# Changing a Minibinder's Contacts with a Minor Capsid Protein

The target is the minor capsid protein from Lactobacillales, possibly a single domain of it.

Target sequence: MTELIDASWLVDSITIAKAIEDDWQNTTYPDPITLDNVRVDLTKQYAGTGNNREIVANATVFLFAQYTGSYFVPDDDWLHSKVVYNGHEYSVTDYVVNHGIETNKPYSVELKVI

Starting minibinder sequence: SDDDVRVEIVVEGDFIHVFLYDKKTGELLFHLPLVAPAGVIDEKNARFAVRLAFSFLRRKRERERQ

Structure prediction before any mutation:
Amino acid sequence: MTELIDASWLVDSITIAKAIEDDWQNTTYPDPITLDNVRVDLTKQYAGTGNNREIVANATVFLFAQYTGSYFVPDDDWLHSKVVYNGHEYSVTDYVVNHGIETNKPYSVELKVI
Amino acid sequence: SDDDVRVEIVVEGDFIHVFLYDKKTGELLFHLPLVAPAGVIDEKNARFAVRLAFSFLRRKRERERQ
């Protein structure tokens, strides 16, 4: 009853760092944070039809507020952030934040990375 | 492909359940139970739960092919 989902289903970890442009117009990624107990799905996502299909995500990261250190809540400032999973680097292209109906607190987050 | 899977969502008290069935056989392929405190789950959280359930089913199917 107290567990949202068995923690053994959420065995992945990532780091995520915002993209910061320095004075020389170089992009840097200082201050990465670690998000434990996430689900990383490496299934590629496509948009469009027929010959106009293009990749919109190389992976999707599913997070629950209960397990990821509470209240990691992305906004547009997190777009283009560097995500690292198992030594592979990805860039955030989109996110969805879902809130609990009565509390208006974060419940779950979905990141799309490329 | 997800075309061969039927999705059933059951909301029961503080729970949302996603059941994934094989369309041809009716076999239960995967069940994701989530506790959703504070009552009613909206459509966004239900859609999240479905996407998560399919993510796990795809991983299960990939392991079985290997």

Every structure and every verdict on binding below came from computation, not from measurement.

## Trial 1: Phe48 to Leu

Phe48 to Leu was evaluated for its effect on binding to the target, and the predicted call was unfavorable. The incumbent, here the starting design, stood. Phe48, on the binder's helix 1, had packed against the target's Phe62, Phe64, Ser108 and Glu110. With Leu48 the model gave no dependable placement. Leucine is smaller and has no aromatic ring, so it may have filled this contact less well.

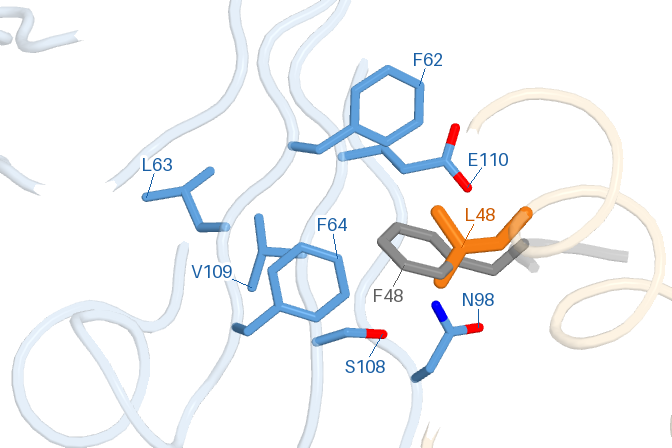
Phe48 to Leu in close-up, with the old side chain in gray, the new one in orange and target residues including Phe62, Phe64, Ser108 and Glu110 in blue. Here and below, any dashes link polar atoms that lie close in one sampled model; the text follows the consensus of the predictions, so the two can differ.

## Trial 2: Pro33 to Leu and Lys44 to Ala

Relative to the incumbent, the pair Pro33 to Leu and Lys44 to Ala was predicted to bind worse, so neither change was kept. Pro33, on the binder's strand 3, had no lasting contact with the target, and Lys44, on helix 1, only grazed the target's Asn98. The variant's own placement was unreliable. These contacts do not explain the loss, and the pair cannot show which change mattered.

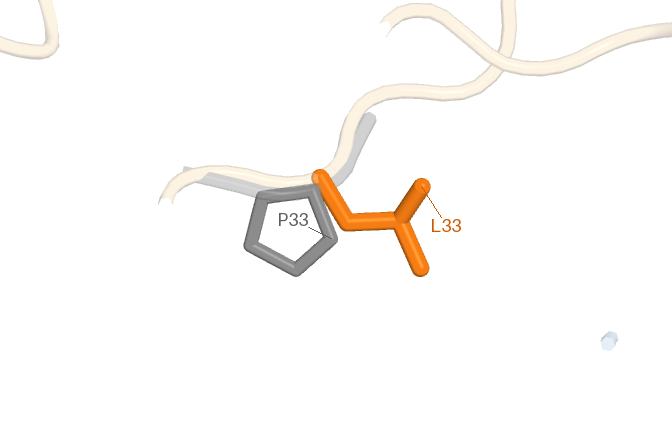
Pro33 to Leu, with the variant laid onto the earlier design's pose and no target residue close enough to draw.

## Trial 3: Phe48 to Arg and Phe56 to Tyr

Together, Phe48 to Arg and Phe56 to Tyr were expected to weaken binding, and the incumbent was retained. Both positions lie on the binder's helix 1. Phe48 had its packing against Phe62, Phe64, Ser108 and Glu110 of the target, while Phe56 packed against Trp9 and Arg39. Neither replacement was placed with confidence. A charged arginine may have suited the greasy contact with Phe62 and Phe64 poorly, though the tyrosine could have contributed.

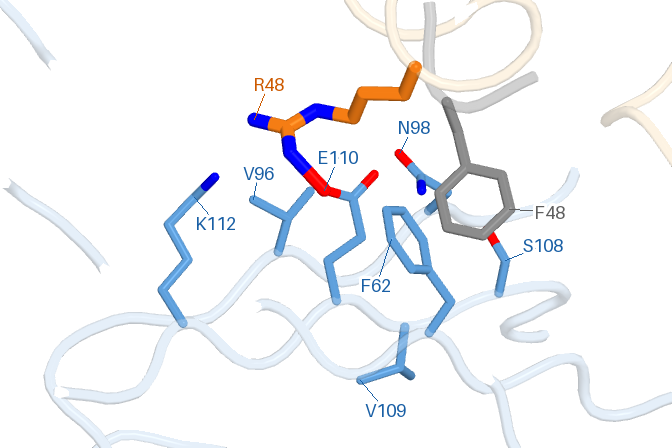
Phe48 to Arg, shown beside target residues including Phe62, Val96, Asn98 and Glu110.

## Trial 4: Val35 to Ile and Lys44 to Leu

If I had to sum up Val35 to Ile with Lys44 to Leu in a word, the prediction would be "worse"; the incumbent was unchanged. Val35, on the binder's strand 3, had packed against the target's Leu4, and its backbone had hydrogen-bonded to Tyr107. Lys44 still only grazed Asn98. The variant had no trustworthy pose, so the contacts leave the result unexplained and the blame unassigned.

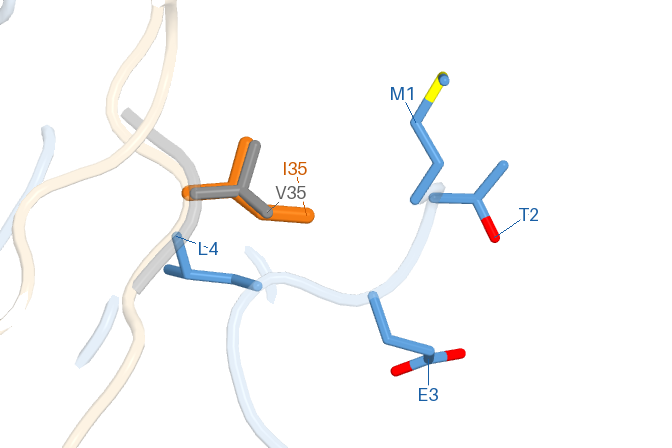
Val35 to Ile, with the variant laid onto the earlier design's pose near the target's Met1, Thr2, Glu3 and Leu4.

## Trial 5: Phe48 to Tyr and Leu52 to Phe

Quick pass on Phe48 to Tyr plus Leu52 to Phe: the pair seemed to hurt predicted binding, and the incumbent held. Leu52, one helical turn along from Phe48, had packed against the target's Arg39, Phe62 and Phe64. Both residues thus shared the two target phenylalanines. The new side chains could not be placed reliably. Tyrosine adds a polar hydroxyl and phenylalanine adds bulk; either, or both, may have disturbed this shared contact.

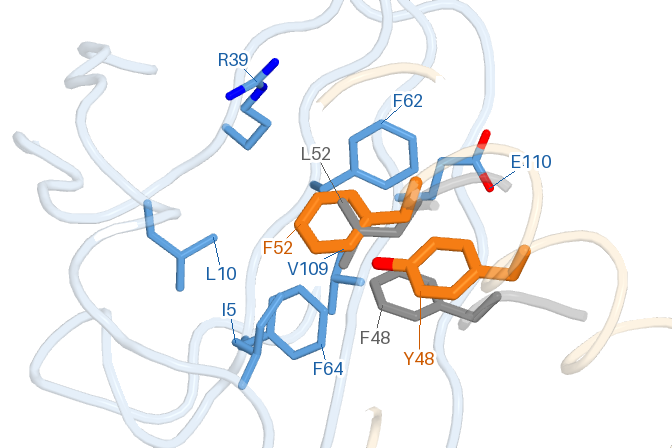
Phe48 to Tyr and Leu52 to Phe, shown with target residues including Arg39, Phe62, Phe64 and Glu110.

## Trial 6: Leu32 to Gly

In the Leu32 to Gly variant, predicted recognition of the target was poorer than in the incumbent, which remained in place. Leu32, on the binder's strand 3, had made only slight contact with the target's Ile5, and the variant's pose was uncertain. Glycine removes the side chain and allows more backbone freedom, so the harm may have come through the strand itself more than through the lost contact.

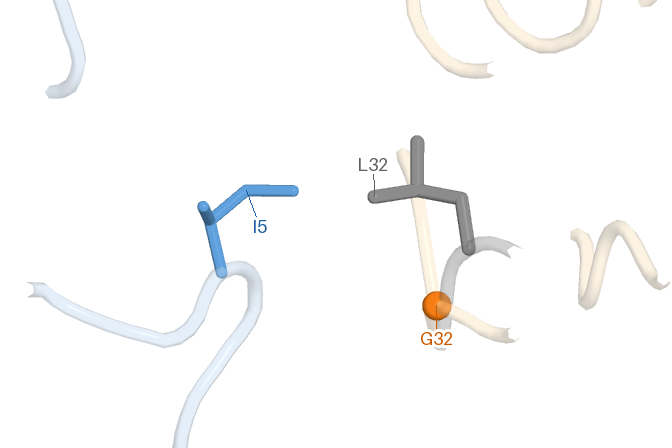
Leu32 to Gly, beside the target's Ile5.

## Trial 7: Ile41 to Val and Ser55 to Gln

Ile41 to Val and Ser55 to Gln were evaluated together for their effect on binding to the target, and the predicted call was unfavorable. The incumbent continued. Ile41, in a binder loop, had just reached the target's Ile101. Ser55, on helix 1, was busier: its backbone hydrogen-bonded to Arg39, its side chain to Arg39 and Asp41. No confident arrangement emerged for the variant. The longer glutamine may not have fitted where the small serine did, but the valine was not ruled out.

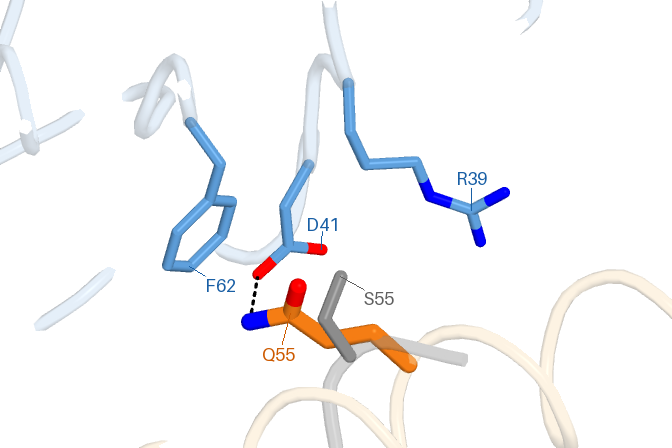
Ser55 to Gln, beside the target's Arg39, Asp41 and Phe62.

## Trial 8: Asn45 to Met

Relative to the incumbent, Asn45 to Met was predicted to bind better, and it became part of the new incumbent. Asn45, on the binder's helix 1, had packed against the target's Tyr107, with its side chain hydrogen-bonded to the backbone of His99. Met45 gave up that hydrogen bond and kept the packing on Tyr107. A longer, nonpolar side chain may simply have suited the tyrosine's ring better than a polar amide.

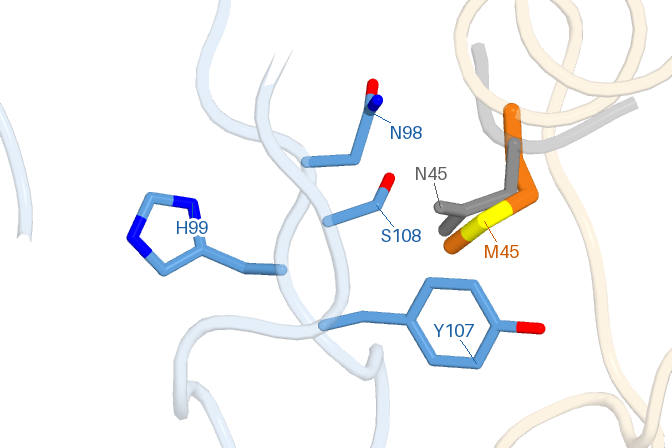
Asn45 to Met, beside the target's Asn98, His99, Tyr107 and Ser108.

## Trial 9: Leu52 to Ile and Arg59 to Tyr

The pair Leu52 to Ile and Arg59 to Tyr was expected to weaken binding, so the incumbent with Met45 stayed. Ile52 kept packing on the target's Phe62 but lost Arg39 and Phe64. Arg59, also on the binder's helix 1, had formed a salt bridge with Asp12 while sitting near the like-charged Arg39; Tyr59 kept only packing on Arg39. Losing the charge pair may have cost something, as may the lost packing at position 52.

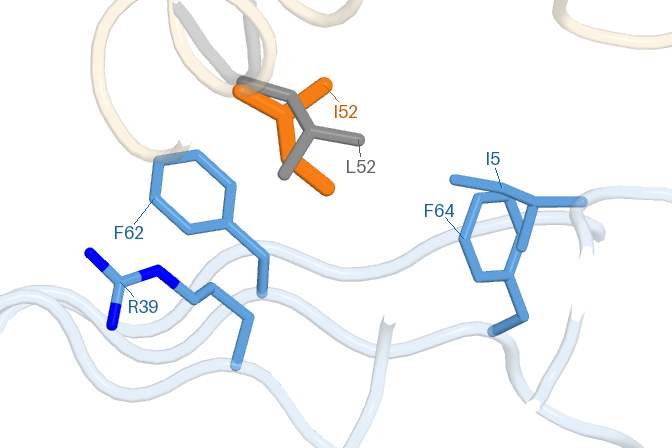
Leu52 to Ile, beside the target's Ile5, Arg39, Phe62 and Phe64.

## Trial 10: Leu52 to Ile

If I had to sum up Leu52 to Ile on its own in a word, the prediction would be "worse", and by a large margin. The incumbent was kept. This time the variant had no reliable pose, so the packing of Leu52 on the target's Arg39, Phe62 and Phe64 had no dependable successor. Isoleucine is as nonpolar as leucine but branches differently, which suggests that shape mattered here.

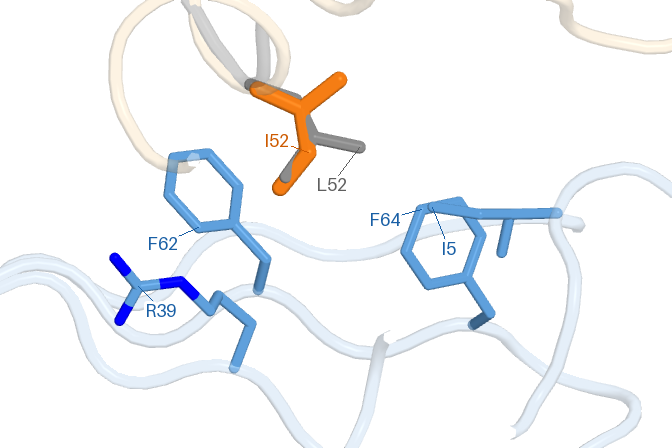
Leu52 to Ile as a single change, beside the target's Ile5, Arg39, Phe62 and Phe64.

## Trial 11: Leu34 to Glu and Leu52 to Met

Quick pass on Leu34 to Glu plus Leu52 to Met: the pair seemed to hurt predicted binding, and neither was adopted. Leu34, on the binder's strand 3, had packed against the target's Ile5 and Phe64; Glu34 packed on Thr2 instead. Met52 held Phe62 and Phe64 but lost Arg39. Val35 also lost its contacts with Leu4, and Ala38 its packing on Glu102. A charged glutamate probably fitted the nonpolar surroundings badly, though the methionine shares the doubt.

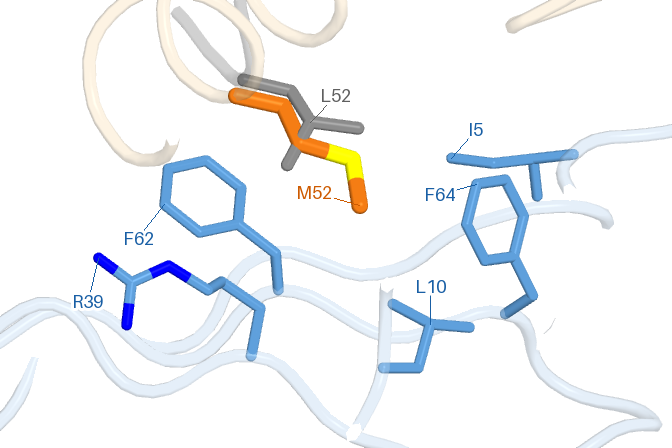
Leu52 to Met, beside the target's Ile5, Leu10, Arg39, Phe62 and Phe64.

## Trial 12: Phe48 to Pro

In the Phe48 to Pro variant, predicted recognition of the target was poorer than in the incumbent, which did not change. Pro48 packed on the target's Asn98 and Tyr107, away from the residues Phe48 had covered. Val35 lost its packing on Leu4 and its backbone hydrogen bond to Tyr107, and Ala38 lost Glu102. Proline tends to disrupt helices, which may be why the damage spread.

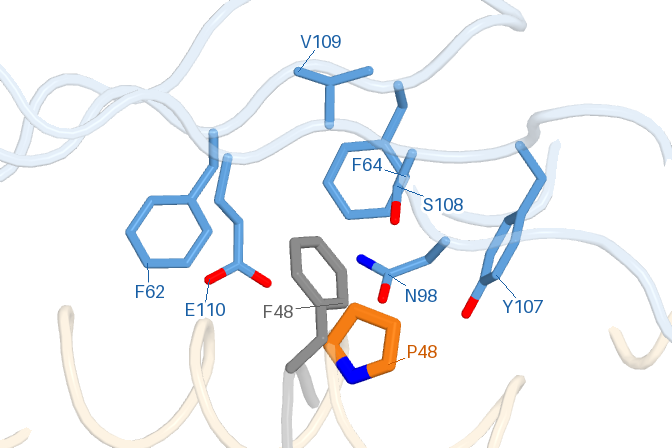
Phe48 to Pro, beside target residues including Phe62, Phe64, Asn98, Tyr107 and Glu110.

## Trial 13: Val40 to Arg and Lys44 to Ser

Val40 to Arg and Lys44 to Ser were evaluated together for their effect on binding to the target, and the predicted call was favorable, by a large margin. Both joined the incumbent. Arg40, in a binder loop, kept Val40's packing on the target's Ile101. Lys44 had packed on Val96 and Asn98 and hydrogen-bonded to the backbone of Val97; Ser44 kept just a hydrogen bond to Asn98. These contacts do not account for so large a gain, nor divide the credit.

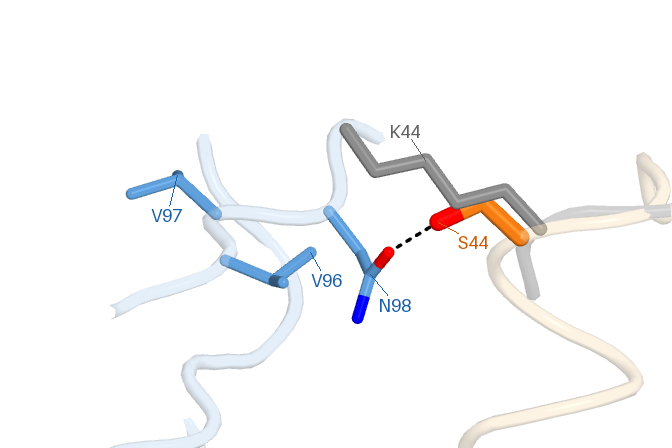
Lys44 to Ser, beside the target's Val96, Val97 and Asn98.

## Trial 14: Ala38 to Gly and Phe54 to Met

Relative to the incumbent, Ala38 to Gly with Phe54 to Met was predicted to bind better, and both were carried forward. Gly38, in a binder loop, only skimmed the target's Glu102, where Ala38 had packed. Position 54, on helix 1, had no steady target contact before or after. Nearby, Pro37 gained packing on Thr103. A more flexible glycine might have allowed that, but the two changes were not separated.

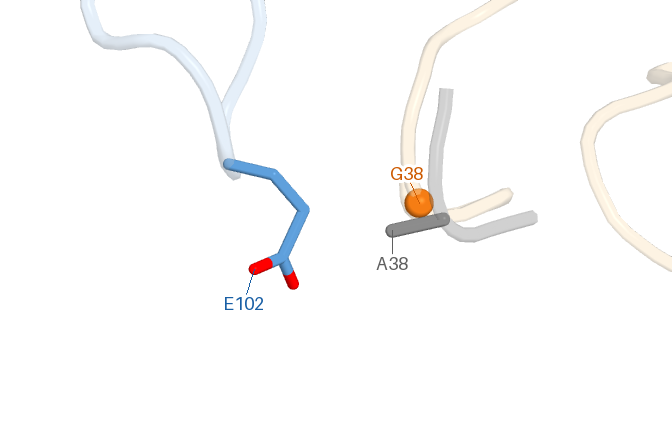
Ala38 to Gly, beside the target's Glu102.

## Trial 15: Pro33 to Thr and Leu52 to Arg

The pair Pro33 to Thr and Leu52 to Arg was expected to weaken binding greatly, and the incumbent survived intact. Pro33 now packed on the target's Trp9, and Leu52 still covered Arg39, Phe62 and Phe64. The model placed neither replacement dependably. Arg52 would bring positive charge toward the target's own Arg39, a likely source of repulsion, but the threonine may also have played a part.

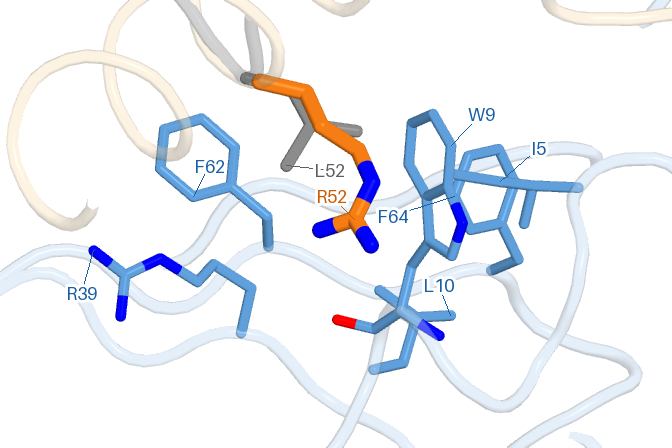
Leu52 to Arg, with the variant laid onto the earlier design's pose near target residues including Trp9, Arg39, Phe62 and Phe64.

## Trial 16: Arg40 to Glu and Ser44 to Glu

If I had to sum up Arg40 to Glu with Ser44 to Glu in a word, the prediction would be "worse", again by a large margin. The incumbent kept Arg40 and Ser44. Arg40 had formed a salt bridge with the target's Glu102 and packed on it and Ile101; Glu40 kept only Ile101. Glu44 packed on Val96, losing Ser44's hydrogen bond to Asn98. Putting negative charge near Glu102 probably hurt, although position 44 changed too.

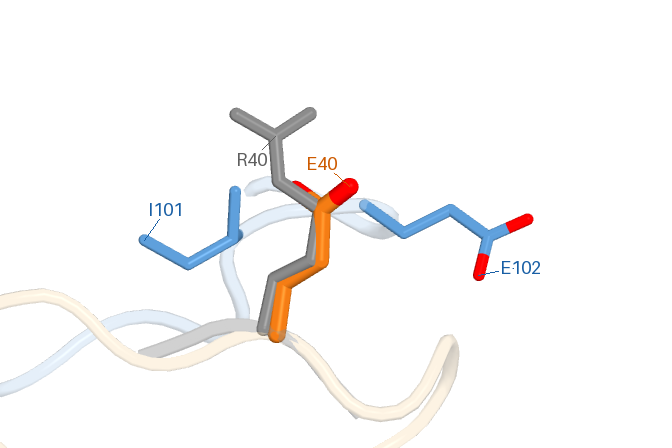
Arg40 to Glu, beside the target's Ile101 and Glu102.

## Trial 17: Phe48 to Tyr and Leu52 to Trp

Quick pass on Phe48 to Tyr plus Leu52 to Trp: the pair seemed to hurt predicted binding badly, and the incumbent was untouched. Phe48 had by now added the target's Val109 to its packing, and Leu52 kept its usual three partners. Neither new side chain had a confident position. Tryptophan is much bulkier than leucine and may have been too large, but the tyrosine clouds that reading.

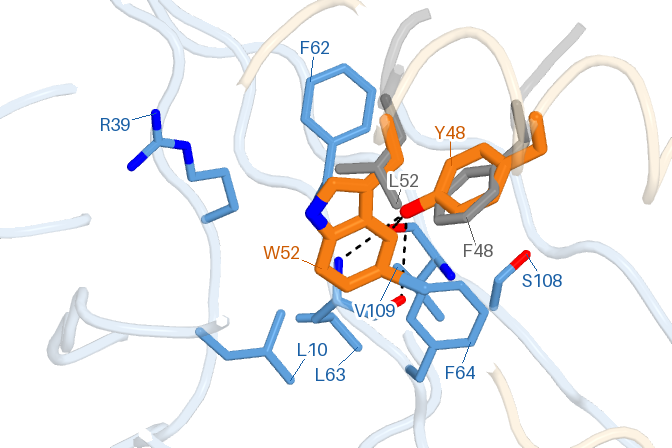
Phe48 to Tyr and Leu52 to Trp, beside target residues including Arg39, Phe62, Phe64 and Val109.

## Trial 18: Leu34 to Phe

In the Leu34 to Phe variant, predicted recognition of the target was poorer than in the incumbent, which was retained. Phe34 held Ile5 and gained Tyr107 but lost Phe64. Elsewhere, Pro33 lost Trp9, Pro37 lost Thr103 and Arg58 lost its packing on Thr43. The larger ring may have forced neighboring contacts to shift.

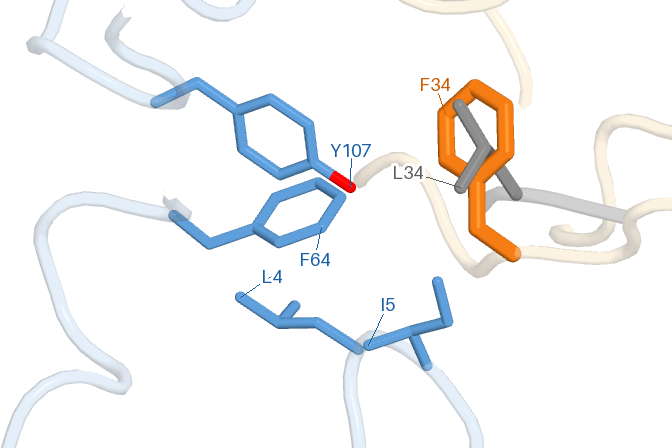
Leu34 to Phe, beside the target's Leu4, Ile5, Phe64 and Tyr107.

## Trial 19: Leu32 to Phe

Leu32 to Phe was evaluated for its effect on binding to the target, and the predicted call was unfavorable. The incumbent stayed. Leu32 had come to pack on the target's Trp9; Phe32 kept that and added Ile5, yet Pro33 lost its own packing on Trp9. The added bulk may have cost more than it brought.

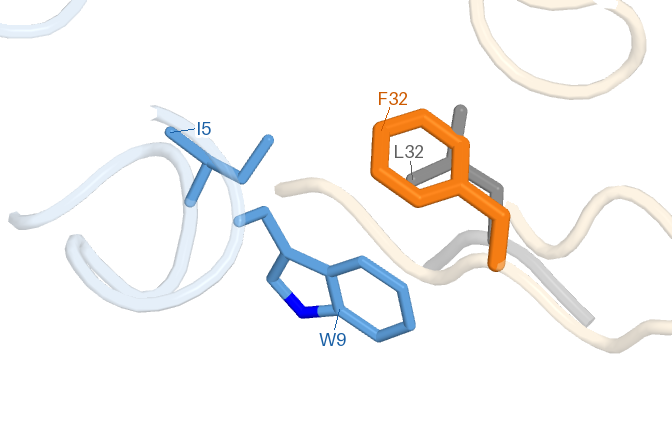
Leu32 to Phe, beside the target's Ile5 and Trp9.

## The final design

The overall best was the incumbent from trial 14, carrying Gly38, Arg40, Ser44, Met45 and Met54. It was predicted to bind far better than the starting design.

Final minibinder sequence: SDDDVRVEIVVEGDFIHVFLYDKKTGELLFHLPLVAPGGRIDESMARFAVRLAMSFLRRKRERERQ

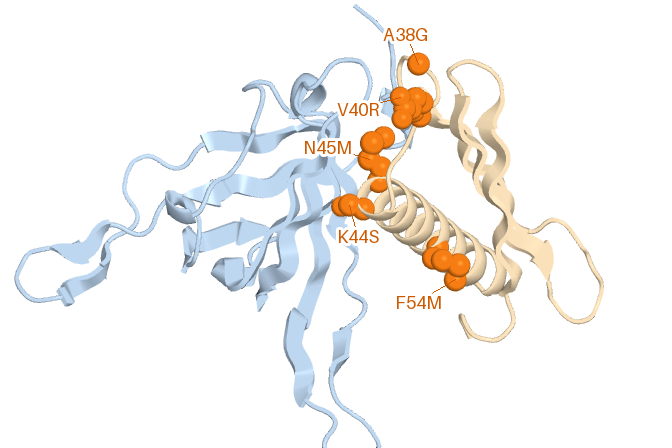
The whole final complex, with the target in pale blue, the binder in pale orange and the side chains that differ from the start as orange spheres.

## What this target wants from a binder

The predictions favored a nonpolar core on the binder's helix 1. Phe48 covered the target's Phe62 and Phe64, and leucine or proline alone was predicted to be worse there; arginine and tyrosine were tried only in pairs, all unfavorable. Leu52 lay against the same phenylalanines and Arg39. Isoleucine alone was predicted to be far worse, and every other replacement lost in company. Met45 was favored over asparagine against Tyr107.

On strand 3, leucine was favored at 32 over both glycine and phenylalanine, and at 34 over phenylalanine. Glutamate at 34 was tested only alongside another change. Here, extra contacts from a bigger side chain did not guarantee a better prediction.

Charge should complement the target. Arg40 faced Glu102, and the predictions favored arginine there over valine and glutamate, though position 44 changed each time. Arg51 and Arg58 paired with Glu110 and Asp41, but were never varied. Small, polar Ser55 bonded with Arg39 and Asp41; its one replacement, glutamine, came with a second change. Gly38 and Met54 were favored only as a pair.

The predictions thus advise against disrupting the helix, crowding strand 3, or placing negative charge beside Glu102.